Interviewer: The target is the probable acetolactate synthase small subunit from Methanothermobacter thermautotrophicus.

Target sequence: MIEMEPDTHIISALVEHKPGVLQRVAGLFTRRGFNIENITVGESETPGIARMTIIARGDDRVLEQITKQLNKLIDVIKVRDLEPAATVKRELCMVKVHAPSESERSEIIQYTNIFRGRIVDVSPDALTVEVTGDSEKIDAFLELLRNFGIKELARTGPTAMSRGSRTM

Starting minibinder: QTVEEPVDSVKFPEDGKKMLEVDFDGKKYLSYYIERNGNVLSAFRDDDDNLVVVSVDKNGEAIAKVFYDDQ

Predicted structure:
């Protein structure tokens, strides 16, 4: 089942940080059928304005359409396609792993240390681990833990900004 | 930055222990490994403190994915 992987695009948008904005953005994606892999939303450096990081799959035509349609929304202030080579992209993951024995706990702790993660909770039969990095690093970490049994997983998805002093 | 690099060799433990010996860039590393669907995964930090994730496919071919400047 090999398919050509569509290109992945990192779109940064500054939007008014008020009720209804997320619904209007999501409605646009639904109406247009854009293939949106992930969205993060949080405060920007400017009070009242939020930053959205949108990961979308598609060719350059799709990217152009997403950008154009986002810019038509009254609440959207600015939209930029971030070039991957010039972008810092980070994600936080927390994972709760089944770890009833000392042997299993030791293995999980070693992987956690190798990935520079942190144990954030300990219980008799589970460890909760936090790791940050790009999505590929997090994917690798989770694959190493999978055989122990993942009880819960929470990933933020990436947030991103341009490298250097340039702002959007 | 993530870069794929060749692995010099891998040696699986006798007795079914979970420690894989990986010969990478002229040095030996010993780390736990897992097996899923005939593929093997392991990870270690190299001497320059880069994260290295090793996969071994069903044909025994090994490749390293090196995460340079991992913070």

Designer: Every structure and binding effect we discuss is predicted by computation rather than measured.

Interviewer: True or false: the binder mutations Y32G, I34Y and L51D would boost affinity for the target.

Designer: False; predicted affinity falls sharply. In the parent sequence, Y32 lies against the target's E107, Q110 and Y111, I34 against its L144, and L51 against its F115 and K137. The variant cannot be placed reliably on the target. Losing a ring, enlarging a packed side chain and putting charge beside a phenylalanine could each contribute.

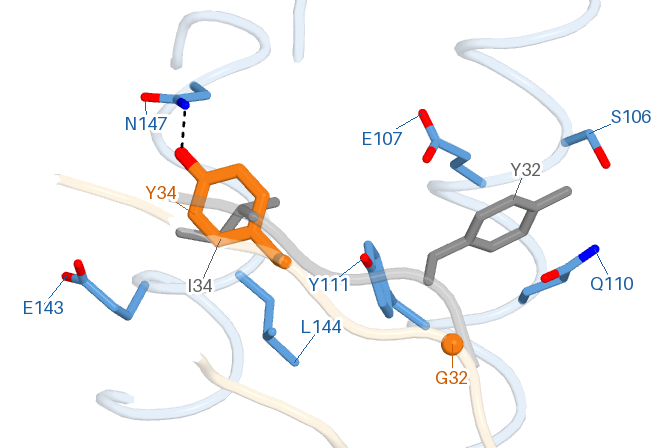
Binder mutations I34Y and Y32G near target E107, Y111 and L144, with old side chains gray, new ones orange and target residues blue. Only one of the repeated predictions is pictured each time, with dashes for its possible hydrogen bonds; the text goes by what most predictions agree on, which may be fewer bonds.

Interviewer: Do L41M, D49Y and K65H make the binder less effective?

Designer: Yes, it is predicted to be less effective. Methionine extends position 41's reach from target E143 to A140 and L144. However, the other mutations remove salt bridges, pairings of opposite charges, with target R116 and E136. Those losses may outweigh the added packing.

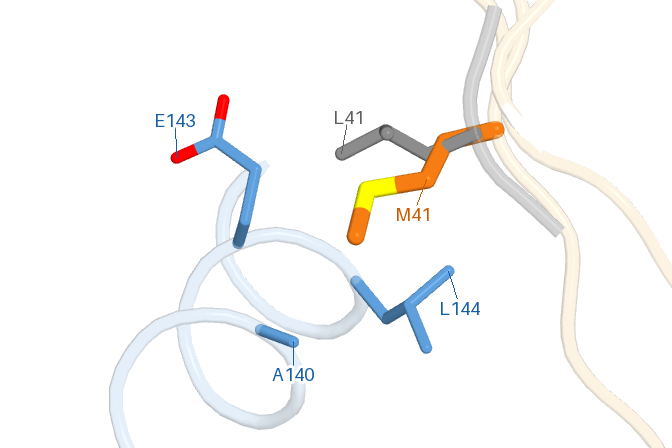
Binder mutation L41M beside target A140, E143 and L144.

Interviewer: What are S31Q and R36W likely to do to binding?

Designer: Diminish it, by the prediction. Binder Q31 gains a hydrogen bond to target Q110, but tryptophan, though resting on target R146 and N147, cannot replace arginine's salt bridge to E143. The links from binder K18 and E35 to target E107 and N147 also disappear, so lost polar contacts are a plausible cause.

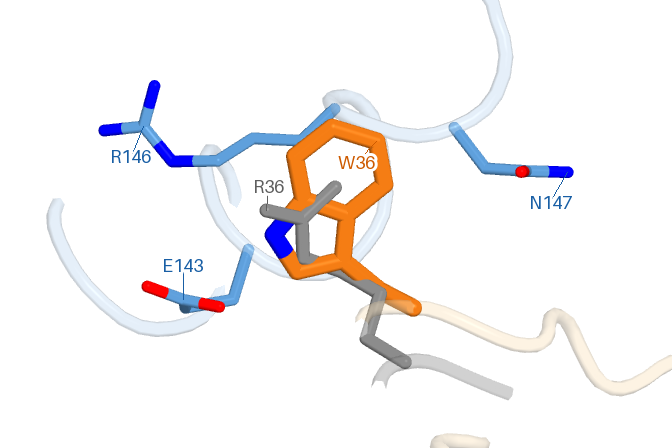
Binder mutation R36W beside target E143, R146 and N147.

Interviewer: Can R36K with V52I be regarded as beneficial for engaging the target?

Designer: No, the prediction is that they are probably detrimental. Lysine keeps the salt bridge to target E143 but loses arginine's packing against R146. Binder position 52 has no lasting contact either way, and binder K65 loses its bridge to target E136. Keeping the charge at position 36 may not be enough.

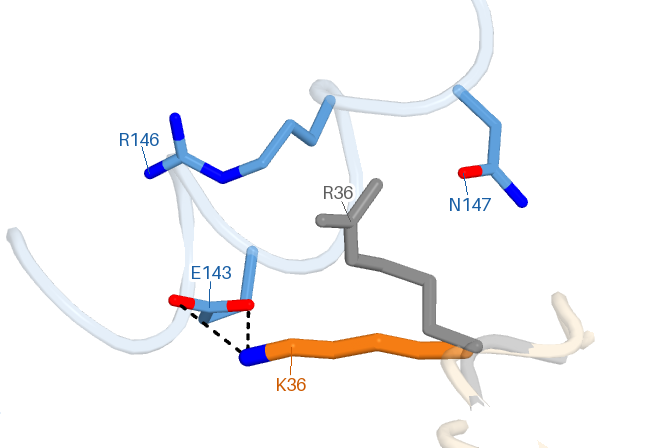
Binder mutation R36K with target E143, R146 and N147.

Interviewer: True or false: a variant with I34L, V53F and D70W would outperform the parent sequence.

Designer: False; it is expected to underperform by a wide margin. Binder L34 and F53 both touch more of the surface around target L144. But D70W gives up a salt bridge to target K137, binder L51 leaves that same lysine, and binder K65 loses its bridge to target E136. Extra hydrophobic contact apparently cannot make up for disturbing this charged patch.

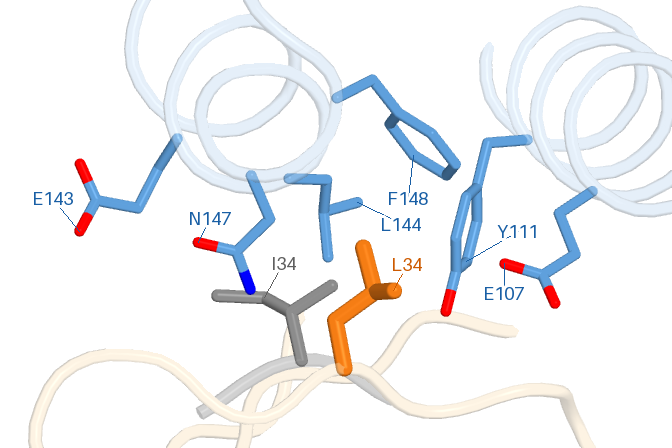
Binder mutation I34L near target Y111, L144 and F148.

Interviewer: Do R45I, D49Y and Q71S make the binder stick better?

Designer: No, modelled binding is far worse. In the parent sequence, R45 hydrogen-bonds to the backbone of target I114, D49 pairs with target R116, and Q71 makes a backbone hydrogen bond with target R90. No dependable arrangement emerges for the variant, but isoleucine and tyrosine cannot reproduce the first two interactions, which may explain the decline.

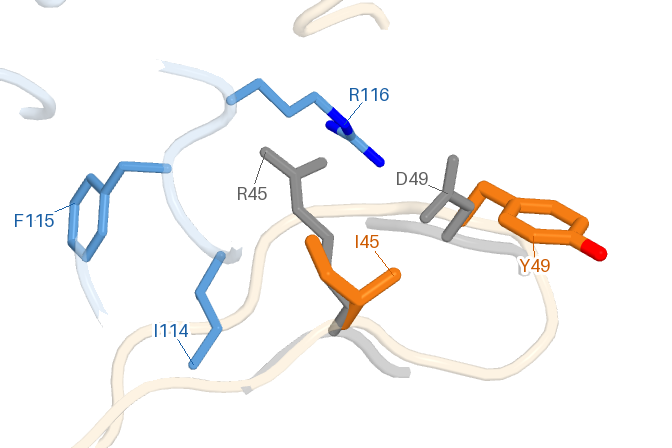
Binder mutations R45I and D49Y beside target I114, F115 and R116.

Interviewer: True or false: P13L with S42T would raise affinity.

Designer: True, computed affinity goes up, and both enter the parent sequence. The contacts don't explain why. Binder position 13 sits in a loop without steady target contact, strand position 42 only grazes target L144 before and after, and binder Q71 loses its bond to target R90.

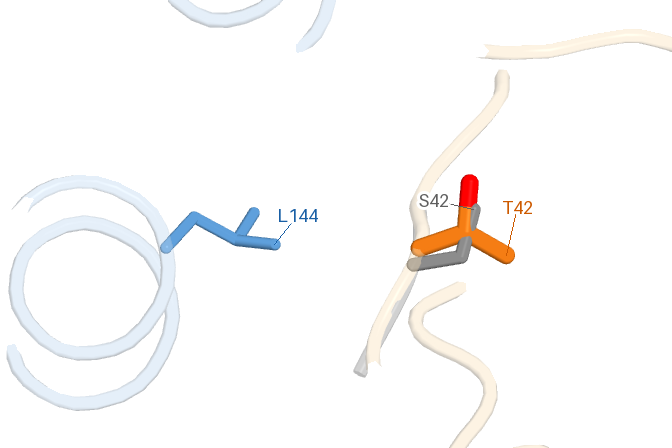
Binder mutation S42T near target L144.

Interviewer: Do K18R, S31N and E35K render the binder less effective?

Designer: No, it is predicted to be about equally effective, so they are not kept. Binder R18 forms a salt bridge with target E107, which K18 no longer does in this parent sequence, while N31 loses serine's hydrogen bond to target Q110. Binder position 35 holds target N147 through its backbone with either side chain. Gains and losses may cancel.

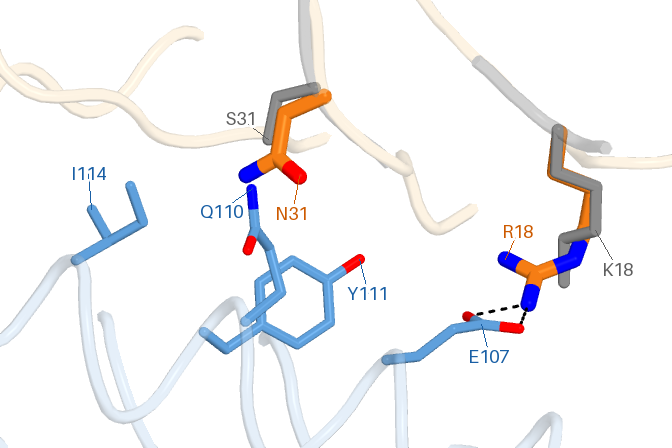
Binder mutations S31N and K18R near target E107, Q110, Y111 and I114.

Interviewer: What are K18R and S31N likely to do alongside I34V?

Designer: They are expected to enhance binding, and all three are carried forward. Binder R18 again pairs with target E107, and this time N31 keeps the hydrogen bond to target Q110. The smaller valine still sits against target Y111 and L144. It may let the sheet settle more comfortably, though no variant tests it alone.

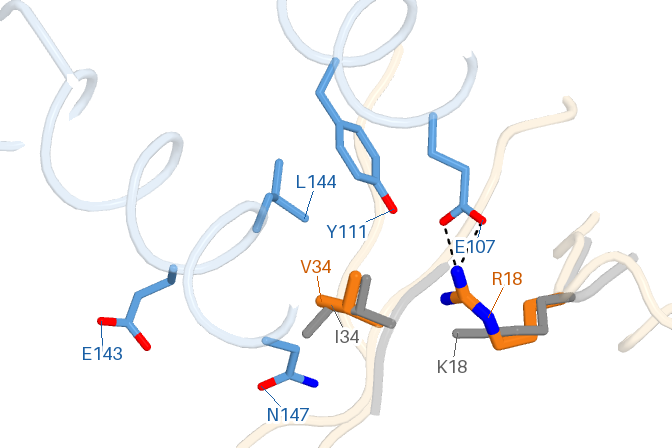
Binder mutations I34V and K18R near target E107, Y111 and L144.

Interviewer: Would you regard R18N, Y32K and L41D as beneficial?

Designer: No, they are strongly detrimental in the prediction. Binder N18 loses the bridge to target E107. Binder K32 picks it up, but without tyrosine's packing against target Q110 and Y111. Binder D41 abandons leucine's contact with target E143, perhaps because the two acids repel.

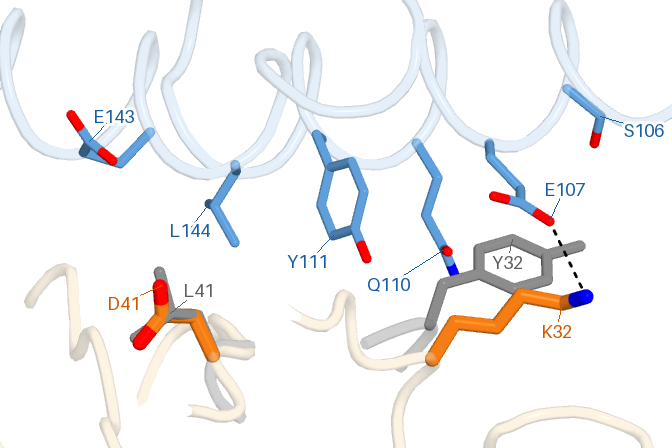
Binder mutations Y32K and L41D near target E107, Q110, Y111 and E143.

Interviewer: True or false: R36K, T42S and Y68P together would beat the parent sequence.

Designer: False; the variant is predicted to underperform. Lysine still pairs with target E143, but loses the packing against R146 and N147 and the hydrogen bond to N147. Arginine's broad, flat tip seems better able to serve several partners. The binder's other two positions make little or no contact, although proline could strain its loop.

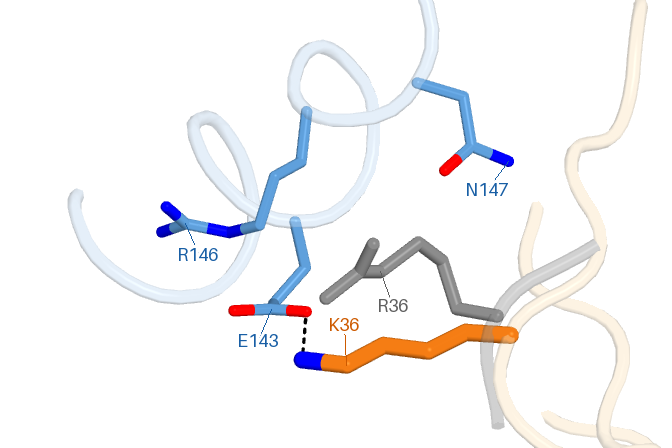
Binder mutation R36K beside target E143, R146 and N147.

Interviewer: In your view, do E14D and E35K help the binder stick?

Designer: No, modelled binding stays roughly where it was, and the parent sequence stands. Binder position 14 has no stable contact, and position 35 bonds to target N147 through its backbone, which probably explains why reversing its charge is tolerated.

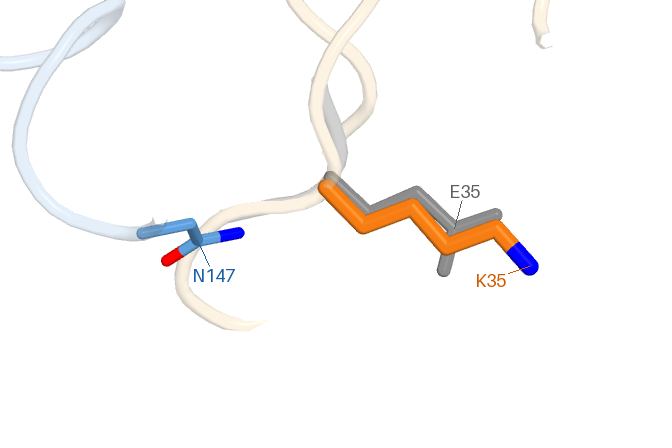
Binder mutation E35K beside target N147.

Interviewer: True or false: R45M with V53Y would boost affinity.

Designer: False; predicted affinity stays level, and neither is kept. Methionine loses the hydrogen bond to target I114 but lies against I114 and R116, and removes a positive charge near target R116 and K137. Tyrosine covers target A140 and adds L144, while binder D49 trades its salt bridge with target R116 for a backbone hydrogen bond. These exchanges seem to balance.

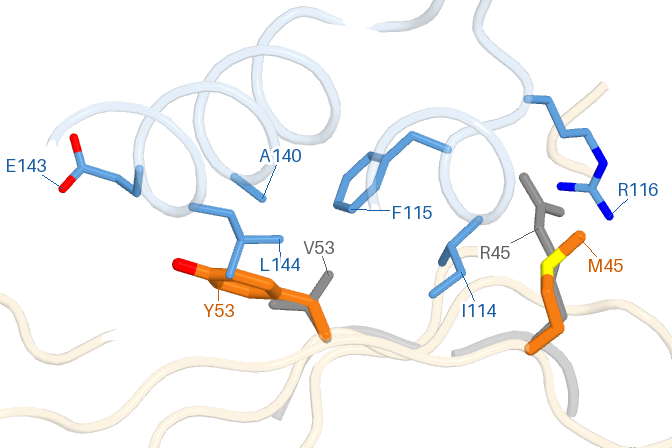
Binder mutations R45M and V53Y near target I114, R116, A140 and L144.

Interviewer: Do D15N and R36K leave the binder less effective?

Designer: Probably so, according to the prediction. Binder position 15 has no steady contact. Lysine stays against the like-charged target R146, now with neither the salt bridge to E143 nor the hydrogen bond to N147. That again suggests a preference for arginine, although each replacement comes with other mutations.

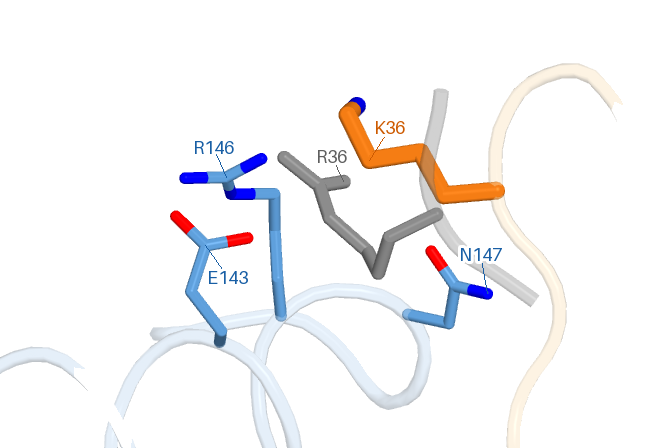
Binder mutation R36K near target E143, R146 and N147.

Interviewer: What are T2S, D25E and E35K likely to do?

Designer: Enhance binding, the prediction says, so all three join the parent sequence. Binder S2 keeps threonine's hydrogen bond to target E136 and adds a backbone one, while binder Q1 gains a backbone bond to target D134. Binder E25 makes no lasting contact, and K35 retains its bond to target N147. Since earlier variants with E35K are level, a better anchored N-terminus is a plausible explanation.

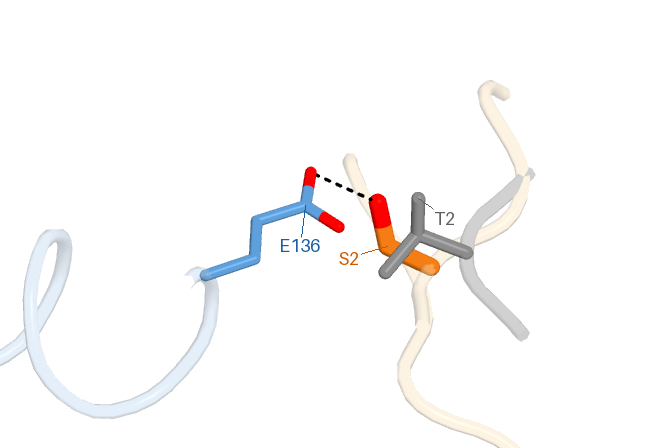
Binder mutation T2S beside target E136.

Interviewer: Can F12Y and T42S be counted as beneficial?

Designer: No, they are computed to be inconsequential and are left out. Binder position 12 has no persistent contact, and either residue at 42 just brushes target L144. This hints that the earlier gain from P13L with S42T need not depend on threonine.

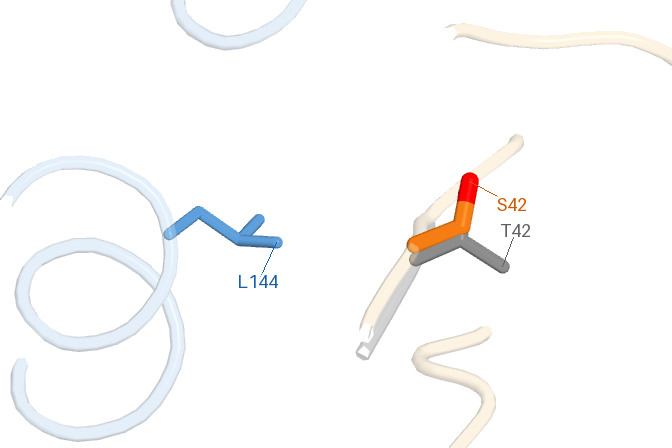
Binder mutation T42S near target L144.

Interviewer: True or false: the D23T and N31S variant would outperform the parent sequence.

Designer: True, by a slight predicted margin, and both are kept. Binder position 23 has no steady contact, and restoring S31 gives up a hydrogen bond to target Q110. Meanwhile, binder Y32 gains packing against target Y111, and binder R36 against target E143, which may just outweigh that loss.

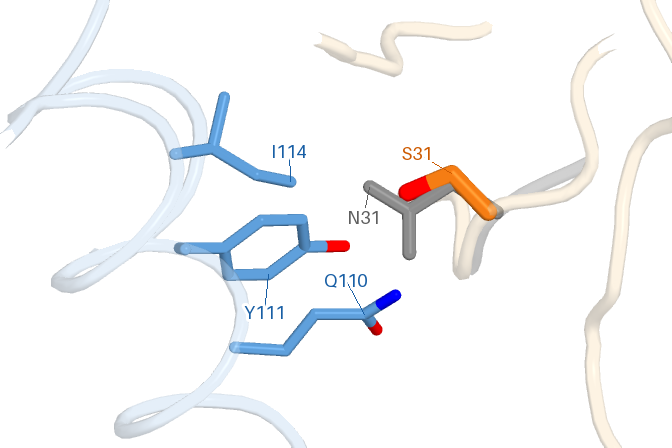
Binder mutation N31S beside target Q110, Y111 and I114.

Interviewer: Do R18K, L30E and N37S make the binder stick better?

Designer: No, expected binding hardly moves, so the parent sequence stays. Lysine bridges to target E107 as arginine does, suggesting that either positive side chain serves here. Binder positions 30 and 37 have no regular contact with the target before or after.

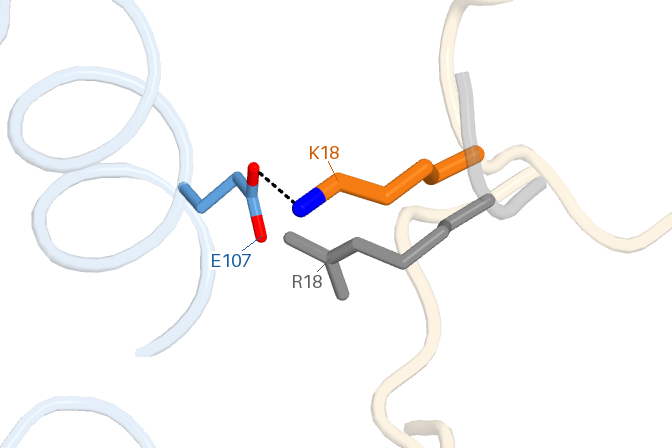
Binder mutation R18K beside target E107.

Interviewer: True or false: E25Q, S31T and Y33R would increase affinity.

Designer: False; predicted affinity goes down. These binder positions touch the target lightly at most, so their own contacts explain little. The effect may be indirect: binder Y32, flanked by two of the mutations, loses its packing against target Y111, and binder R36 its packing against target E143.

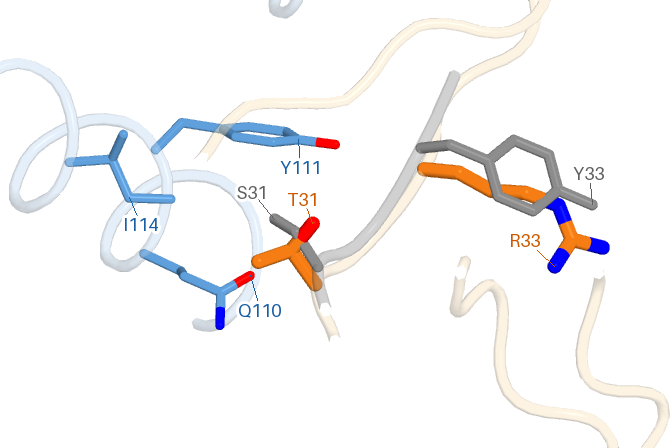
Binder mutations S31T and Y33R near target Q110, Y111 and I114.

Interviewer: Which design comes out best overall?

Designer: The one carrying T2S, P13L, K18R, D23T, D25E, I34V, E35K and S42T, with position 31 back to serine. It is predicted to bind far better than the starting design.

Final sequence: QSVEEPVDSVKFLEDGKRMLEVTFEGKKYLSYYVKRNGNVLTAFRDDDDNLVVVSVDKNGEAIAKVFYDDQ

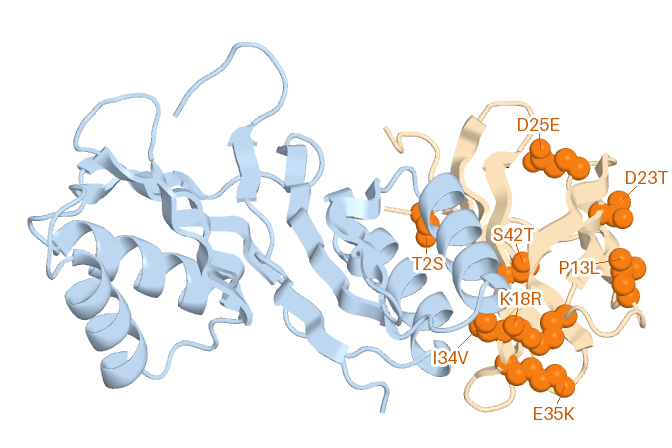
The whole final complex, with the target pale blue, the binder pale orange and side chains that differ from the start as orange spheres.

Interviewer: What does this target want from a binder?

Designer: The predictions favor a sheet that lays hydrophobic side chains across the target's helices. Binder Y32 supplies an aromatic ring against target E107, Q110 and Y111, and binder V34 a compact side chain against target Y111 and L144. The binder's A43, L51 and V53 gather around target F115, while its L41 and F67 rest against target E143 and the E136 and K137 pair, respectively.

Around that core, they favor complementary charges: binder arginine or lysine at 18 for target E107, binder K65 for target E136, and binder D49 and D70 for target R116 and K137. Arginine appears preferred at binder position 36, where it reaches target E143, R146 and N147 together. Backbone hydrogen bonds from the binder's N-terminus and position 35 complete the interface.

They disfavor variants that remove the binder's Y32 ring, put aspartate at 41 or 51, replace R36, or exchange D49 or D70 for aromatic residues. Because those mutations come in combinations, each warning is an inference. Added bulk can be tolerated, as with binder Y53 alongside M45, but the predictions mostly favor modest changes that preserve both the packing and the surrounding salt bridges.